The target is a cupin domain-containing protein from Natrialbaceae, possibly a single domain of it, and the binder is a 119-residue nanobody.

Target sequence: MGSTSDQLAELAGEVFEFADLIDYQTGSIVSRTLVDEEAATLTVFALDDGQTISEHSAPHEATLQVLDGTGRVRIEDETYDLEAGEGIVFPANVPHAVEAPSRFKMLLTMIR

Starting nanobody, numbered sequentially along the chain: QVKLEESGGGLVQAGRSLRLSCAASEHLSRFNTMGWFRQAPGKERESVAVIFFVGDIASYADSVKGRFTISRDNAKKTLYLQMNSLKPEDTAVYYCAAIEYTGTKYDSWGQGTQVTVSS

Predicted structure:
Amino acid sequence: MGSTSDQLAELAGEVFEFADLIDYQTGSIVSRTLVDEEAATLTVFALDDGQTISEHSAPHEATLQVLDGTGRVRIEDETYDLEAGEGIVFPANVPHAVEAPSRFKMLLTMIR
Amino acid sequence: QVKLEESGGGLVQAGRSLRLSCAASEHLSRFNTMGWFRQAPGKERESVAVIFFVGDIASYADSVKGRFTISRDNAKKTLYLQMNSLKPEDTAVYYCAAIEYTGTKYDSWGQGTQVTVSS
Repeated sequence: MGSTSDQLAELAGEVFEFADLIDYQTGSIVSRTLVDEEAATLTVFALDDGQTISEHSAPHEATLQVLDGTGRVRIEDETYDLEAGEGIVFPANVPHAVEAPSRFKMLLTMIR
Repeated sequence: QVKLEESGGGLVQAGRSLRLSCAASEHLSRFNTMGWFRQAPGKERESVAVIFFVGDIASYADSVKGRFTISRDNAKKTLYLQMNSLKPEDTAVYYCAAIEYTGTKYDSWGQGTQVTVSS
């Protein structure tokens, strides 16, 4: 297992932009896990144009914050468009999906 | 260096199923993401199905949604792609790929396995 402490140590004491931690990759979604601990995860994603994270549910609440671009989120039958700086909470055990009508980056936080 | 090796490809009739396997030389915790890509002759390599390990979240190309399922077995250090209702347009070399736990790019790739779907 790689260590998230090494990643955090490289960032310690320096101002950074979360959106700069990951770059888009054409035709795909990529992610970078910043924290993966028993109590919490922190993951940045870059979704290229037209990419989707398929509908699923999880046993824990998760917070999505848009870092760059505009994202689309579906929770059950409701759809929300989010701009950079905006966020939404995915309730535990509720189906949701993420869509990128145009490319965007997000930070996903989960407390367990 | 982690090695990825695909298997399970072959010639199959349209409408039938195949299951691809990707064996890793190390425990899958070495990665944050694994996925399947494919490349047909004369075409660019394209993403087919990806699984993000944090949250066990999947992403599928539109052309395979509802037909293909990505999954993994940590104990066997293996990623799978179940391909149902195969079509001739699914014919391609299929590659397993992964992003290192602390990485941001697909830097681990298998050598590929051929899938040929006949009408």

The nanobody's CDR1 hydrogen-bonds to target Ser31. In CDR2, Phe52 rests on target Ile29, Ser31 and Phe45, while Ala58 pairs backbone to backbone with target Ser54. CDR3 covers target Val30, Ile22 and Arg32 and reaches the target's N-terminus.

All structures and outcomes here are computed predictions, untested by experiment. Each candidate is built on, and compared with, the best design so far, called the template.

## K105R

Lys105 in CDR3 only grazes target Gln25. Is the K105R candidate predicted to bind more strongly?

Yes, it appears to. Arg105 packs against Gln25, although the binder's Thr102 eases away from target Gln7. The broad, flat guanidinium group probably offers more contact surface than lysine's tip. K105R enters the template.

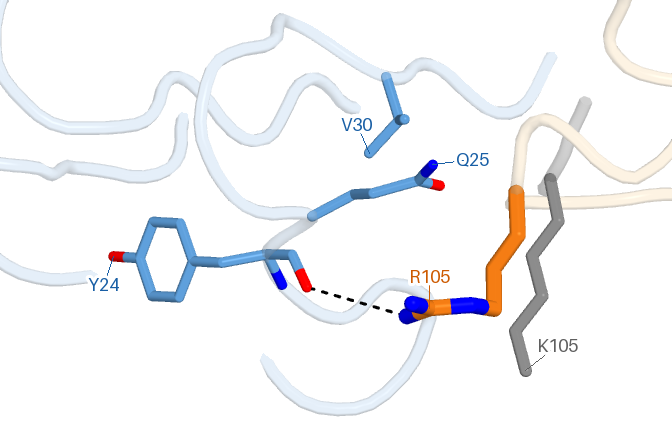
K105R beside target Tyr24, Gln25 and Val30, with the old side chain gray, the new one orange and target residues blue. Dashes in these pictures mark polar contacts in a single prediction; some don't hold up in repeat predictions, and the text doesn't count them.

## Y106V

Tyr106 in CDR3 lies against target Gln25 and Val30, hydrogen-bonding to the Ile29 backbone and, through its own backbone, to Gln25. Would Y106V be a gain or a loss?

A large predicted loss. Valine keeps the Gln25 contacts but loses Val30 and Ile29, and CDR2's bonds to target Ser54 disappear. It seems too short to span this site and has no side-chain hydrogen-bond donor.

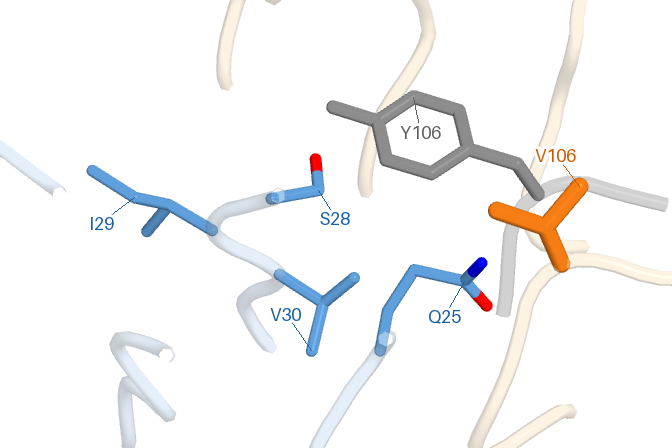
Y106V with target Gln25, Ser28, Ile29 and Val30.

## F52I

Phe52 sits against target Ile29, Ser31 and Phe45. What is the binding outcome of F52I?

A steep predicted reduction. Isoleucine still meets Ser31 and Phe45 but misses Ile29, and the framework's Phe37 and Tyr60 lose their target contacts. A branched chain probably cannot cover this patch as a flat ring does.

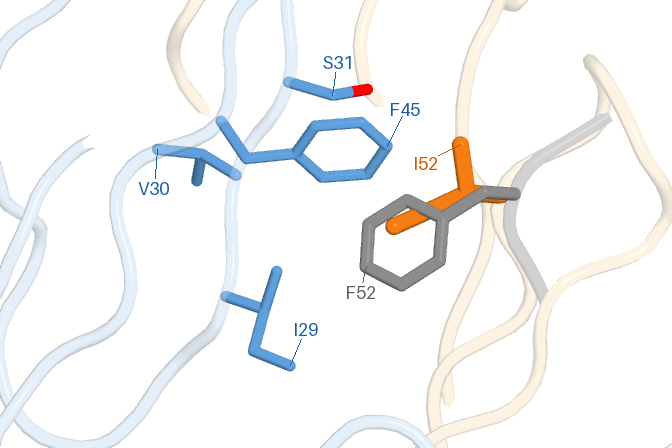
F52I with target Ile29, Val30, Ser31 and Phe45.

## N32P

Asn32 in CDR1 hydrogen-bonds to target Ser31. Does N32P hurt binding?

Yes, badly, in the prediction. Proline merely brushes target Ser31 and Thr33, and contacts loosen in both other CDRs. It cannot replace asparagine's side-chain hydrogen bond, and its rigid ring may also distort the loop.

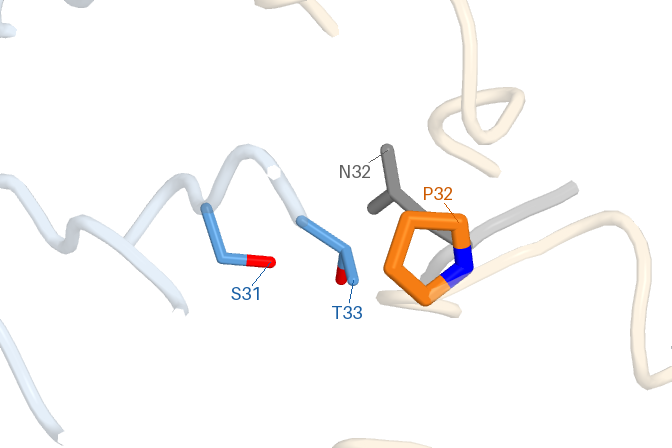
N32P near target Ser31 and Thr33.

## Y106W

Tyr106 touches target Gln25 and Val30 and bonds to the Ile29 backbone. How does Y106W compare with the template?

It probably outperforms it. Tryptophan gives up the Val30 packing but retains the Gln25 contacts and the Ile29 bond. A large ring carrying a donor, here the indole NH, seems to suit the site, though the contacts alone do not explain its advantage over tyrosine. Y106W is carried forward.

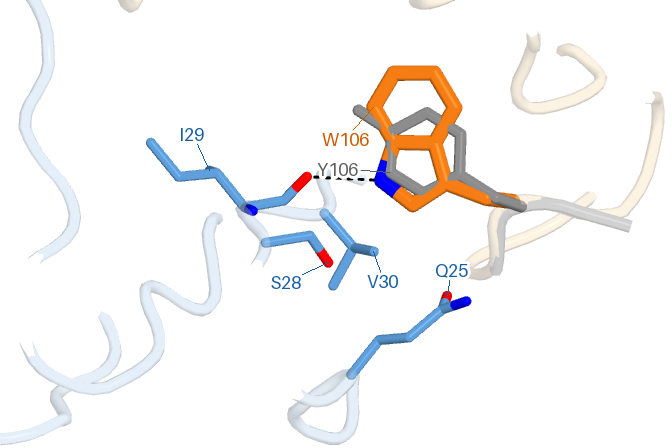
Y106W with target Gln25, Ser28, Ile29 and Val30.

## I99L

Ile99 in CDR3 rests on target Val30. Is the I99L candidate predicted to bind more strongly?

No, it appears to bind far more weakly. Leucine still packs on Val30, yet the binder's Ala58 loses its pairing with target Ser54. The local contacts leave this unexplained; isoleucine's branching close to the backbone may help set the loop's shape.

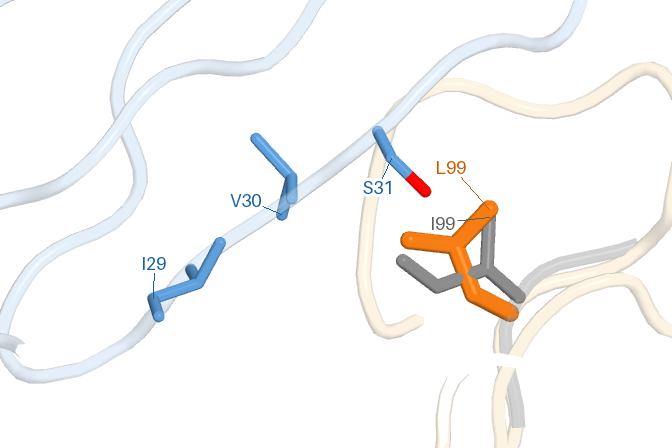
I99L beside target Ile29, Val30 and Ser31.

## V54K/R105V/W106L

Val54 in CDR2 touches target Thr33 and Thr41, Arg105 engages target Tyr24 and Gln25, and Trp106 holds target Gln25 and Ile29. Would V54K/R105V/W106L be a gain or a loss?

A heavy predicted loss. Lys54 forms a salt bridge with target Asp36, Val105 meets target Asp23, and Leu106 lies on Gln25 and Val30. However, the pose shifts, and hydrogen bonds to target Ile29, Ser31 and Ser54 are lost. The salt bridge apparently cannot compensate, though no single swap can be blamed.

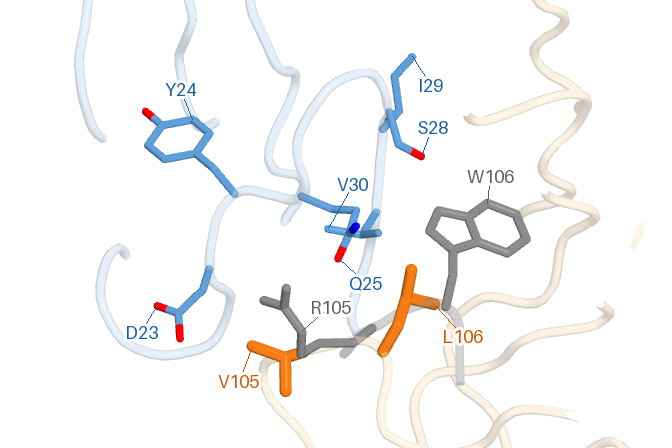
R105V and W106L with target Asp23, Tyr24, Gln25, Ile29 and Val30.

## Y101L

Tyr101 in CDR3 packs against target Met1 and Gly2 and bonds to their backbones. What is the binding outcome of Y101L?

No meaningful shift is predicted, so the template stays. Leucine only skims target Ser3 and Gln7. Chain ends are often mobile, which may be why these lost contacts matter so little.

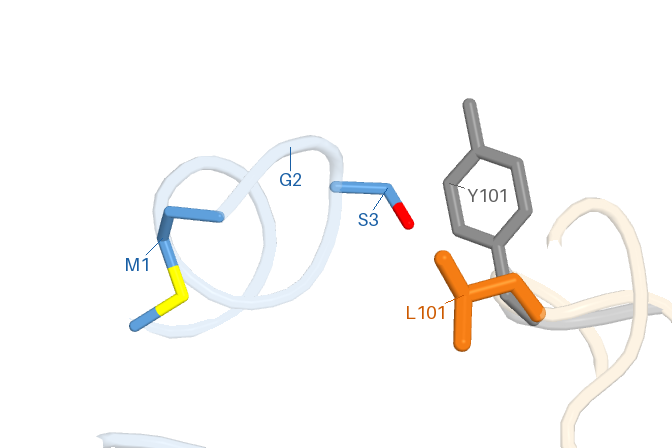
Y101L near target Met1, Gly2 and Ser3.

## F52L/Y101F/T102V

Phe52 covers target Ile29, Ser31 and Phe45, Tyr101 meets the target's N-terminus, and Thr102 grazes target Gln7. Does F52L/Y101F/T102V hurt binding?

Yes, severely, according to the prediction. The nanobody cannot be placed reliably, so no new contacts can be read. Given F52I, losing the Phe52 ring is the likeliest cause, but it is not isolated here.

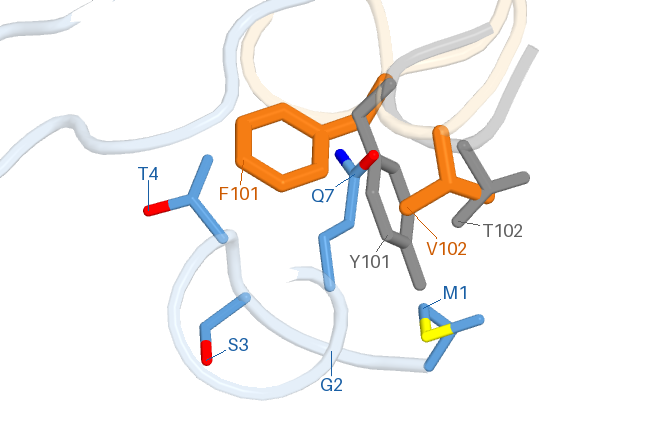
Y101F and T102V near target Met1, Gly2 and Gln7, with the candidate laid onto the template's pose.

## T33S/G103A/T104N

The binder's Thr33 bonds to target Ser31, Gly103 lightly touches that serine, and Thr104 lies against target Ile22 and Arg32. How does T33S/G103A/T104N compare with the template?

It probably matches it, and is not adopted. Ser33 preserves the hydrogen bond and Ala103 makes only glancing contact. Asn104 stays on Arg32 while trading Ile22 packing for a bond to the target's Leu21 backbone. These modest changes may be individually neutral or may cancel.

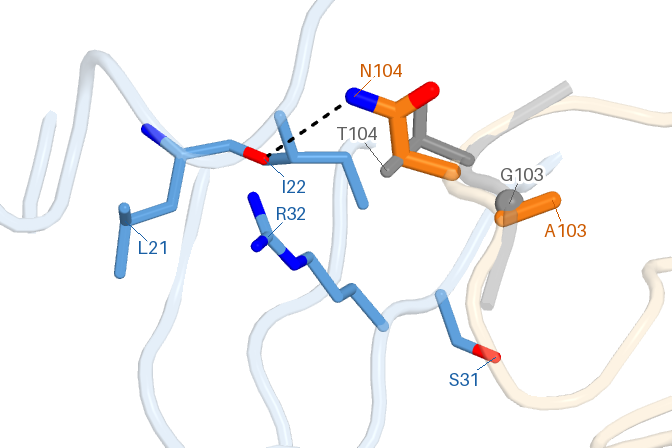
G103A and T104N with target Leu21, Ile22, Ser31 and Arg32.

## V54A/G55P/I57M

In CDR2, Val54 touches target Thr33 and Thr41, Gly55 has no lasting contact, and Ile57 rests on target His56. Is the V54A/G55P/I57M candidate predicted to bind more strongly?

Yes, it appears stronger. Ala54 meets target Asp36 and bonds through its backbone to target Thr43. Pro55 packs on target Leu108 and Met110, while Met57 reaches target Phe45, Ile53, His56 and Leu108. The loop probably now buries more of this largely hydrophobic surface, perhaps stiffened by proline. The swaps share the credit and enter the template together.

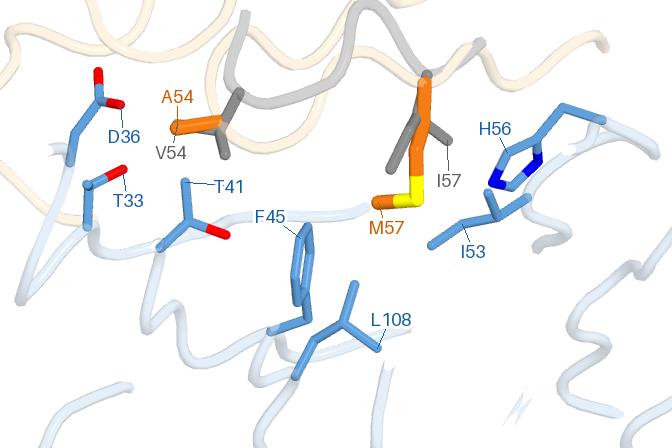
V54A and I57M with target Thr33, Asp36, Thr41, Phe45, Ile53, His56 and Leu108.

## T102N

Thr102 makes only faint contact with target Gln7. Would T102N be a gain or a loss?

Neither one, in the prediction. Asparagine is just as loosely engaged, suggesting that this peripheral position contributes little. The template keeps threonine.

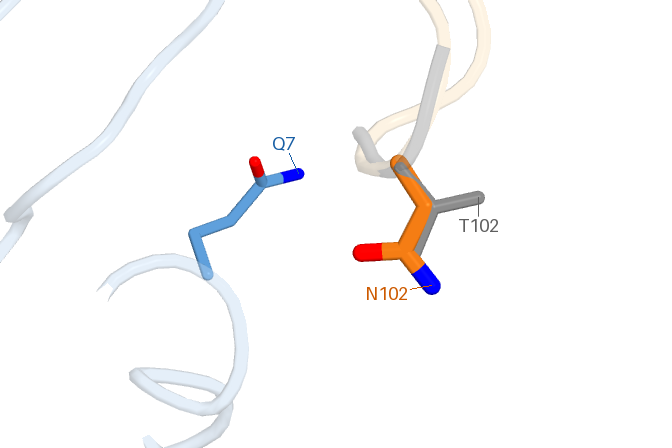
T102N beside target Gln7.

## W106N

Trp106 packs on target Gln25 and hydrogen-bonds to both Gln25 and the Ile29 backbone. What is the binding outcome of W106N?

A sharp predicted reduction. Asn106 makes no persistent target contact, CDR1's bonds rearrange, and Pro55 leaves target Met110. Asparagine has a donor, but apparently lacks the reach and surface of an aromatic ring.

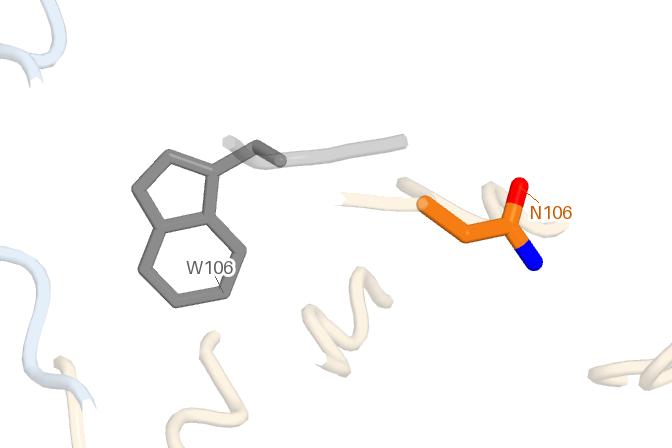
W106N, with the old binder laid onto the new pose and no target residue close enough to draw.

## Y101F

In the current template, Tyr101 bonds through its backbone to target Gln7. Does Y101F hurt binding?

No, predicted binding is essentially unchanged, and tyrosine stays. Phenylalanine keeps that bond and adds packing on target Gly2, Ser3, Thr4 and Thr33. As with Y101L, contacts around the target's N-terminus seem to count for little.

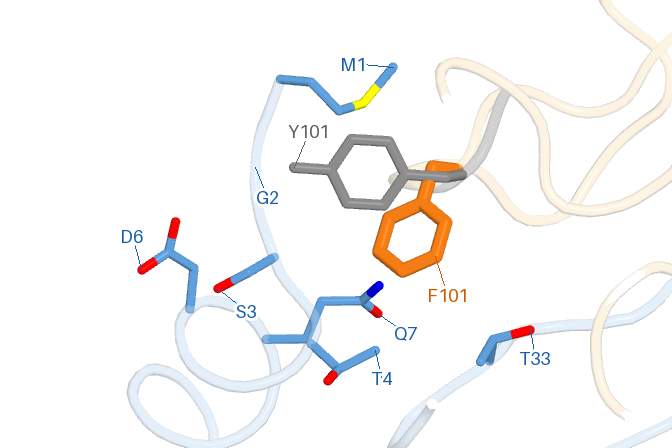
Y101F with target Gly2, Ser3, Thr4, Gln7 and Thr33.

## A54L

Ala54 touches target Asp36 and makes a backbone hydrogen bond to target Thr43. How does A54L compare with the template?

It probably underperforms by a wide margin. Leucine retains both contacts, but Asn32 loses its side-chain bonds to target Ser31 and Pro55 leaves target Met110. The extra bulk may lever neighboring residues out of position.

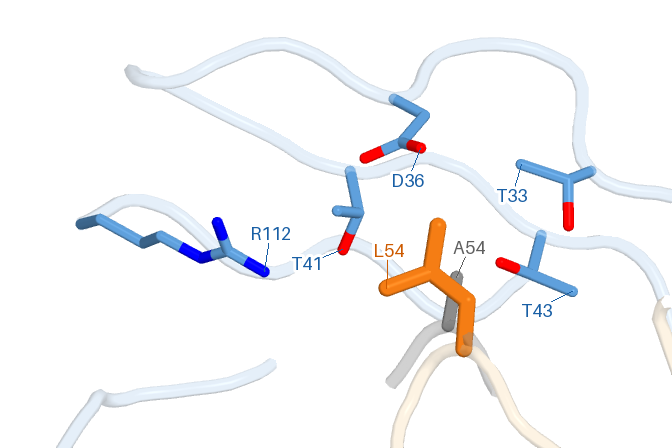
A54L with target Thr33, Asp36, Thr41, Thr43 and Arg112.

## F52R/P55G/Y101R

Phe52 contacts target Ile29, Ser31, Phe45 and Ile53, Pro55 lies on target Leu108 and Met110, and Tyr101 bonds to target Gln7. Is the F52R/P55G/Y101R candidate predicted to bind more strongly?

No, it appears far weaker, with no dependable docking position. Placing a charge on a hydrophobic patch and removing proline's packing are both plausible causes, but the swaps cannot be separated.

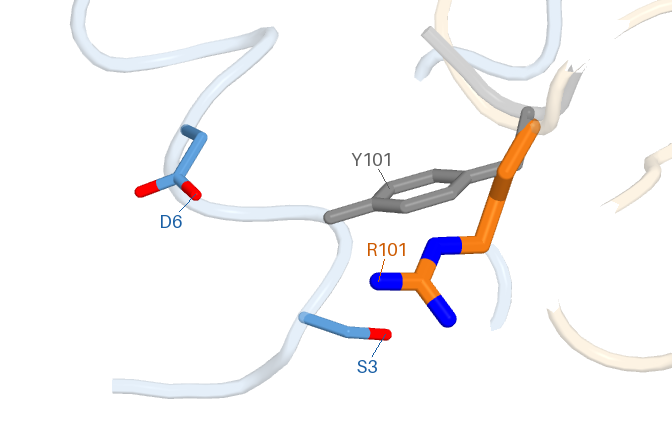
Y101R near target Ser3 and Asp6, with the candidate laid onto the template's pose.

## The resulting design

The best design carries V54A/G55P/I57M/K105R/Y106W. It is predicted to bind far better than the starting nanobody, with a confidently modelled interface.

Final sequence: QVKLEESGGGLVQAGRSLRLSCAASEHLSRFNTMGWFRQAPGKERESVAVIFFAPDMASYADSVKGRFTISRDNAKKTLYLQMNSLKPEDTAVYYCAAIEYTGTRWDSWGQGTQVTVSS

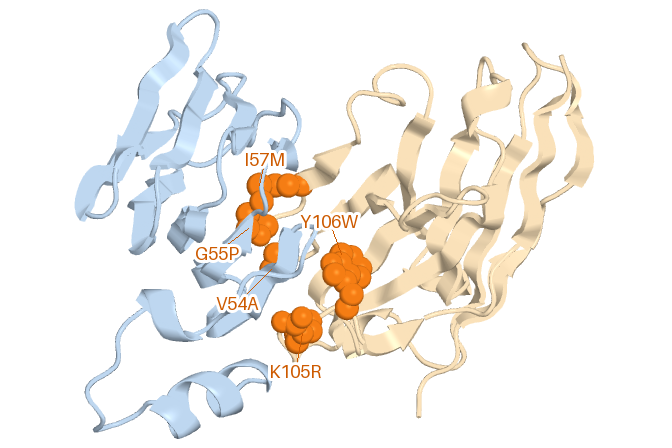
The final complex, with the target pale blue, the binder pale orange and side chains that differ from the start as orange spheres.

## What this target wants

The predictions favor two aromatic anchors on the binder: phenylalanine at 52, over target Ile29 and Phe45, and tryptophan at 106, against target Gln25 and bonded to the Ile29 backbone. Supporting them are Arg105 on target Gln25, Ile99 on target Val30, and polar side chains at 32 and 33 that bond to target Ser31.

In CDR2, they favor a small residue at 54 combined with Pro55 and Met57, covering target Phe45, Ile53, Leu108 and Met110. The backbone pairing of Ala58 with target Ser54 is worth preserving, since several much weaker predicted candidates lose it. Binder positions 101 to 104 appear more tolerant, with no gain from the swaps tried.

The predictions argue against replacing either aromatic anchor with a non-aromatic residue, against proline at 32, and against leucine at 54 or 99.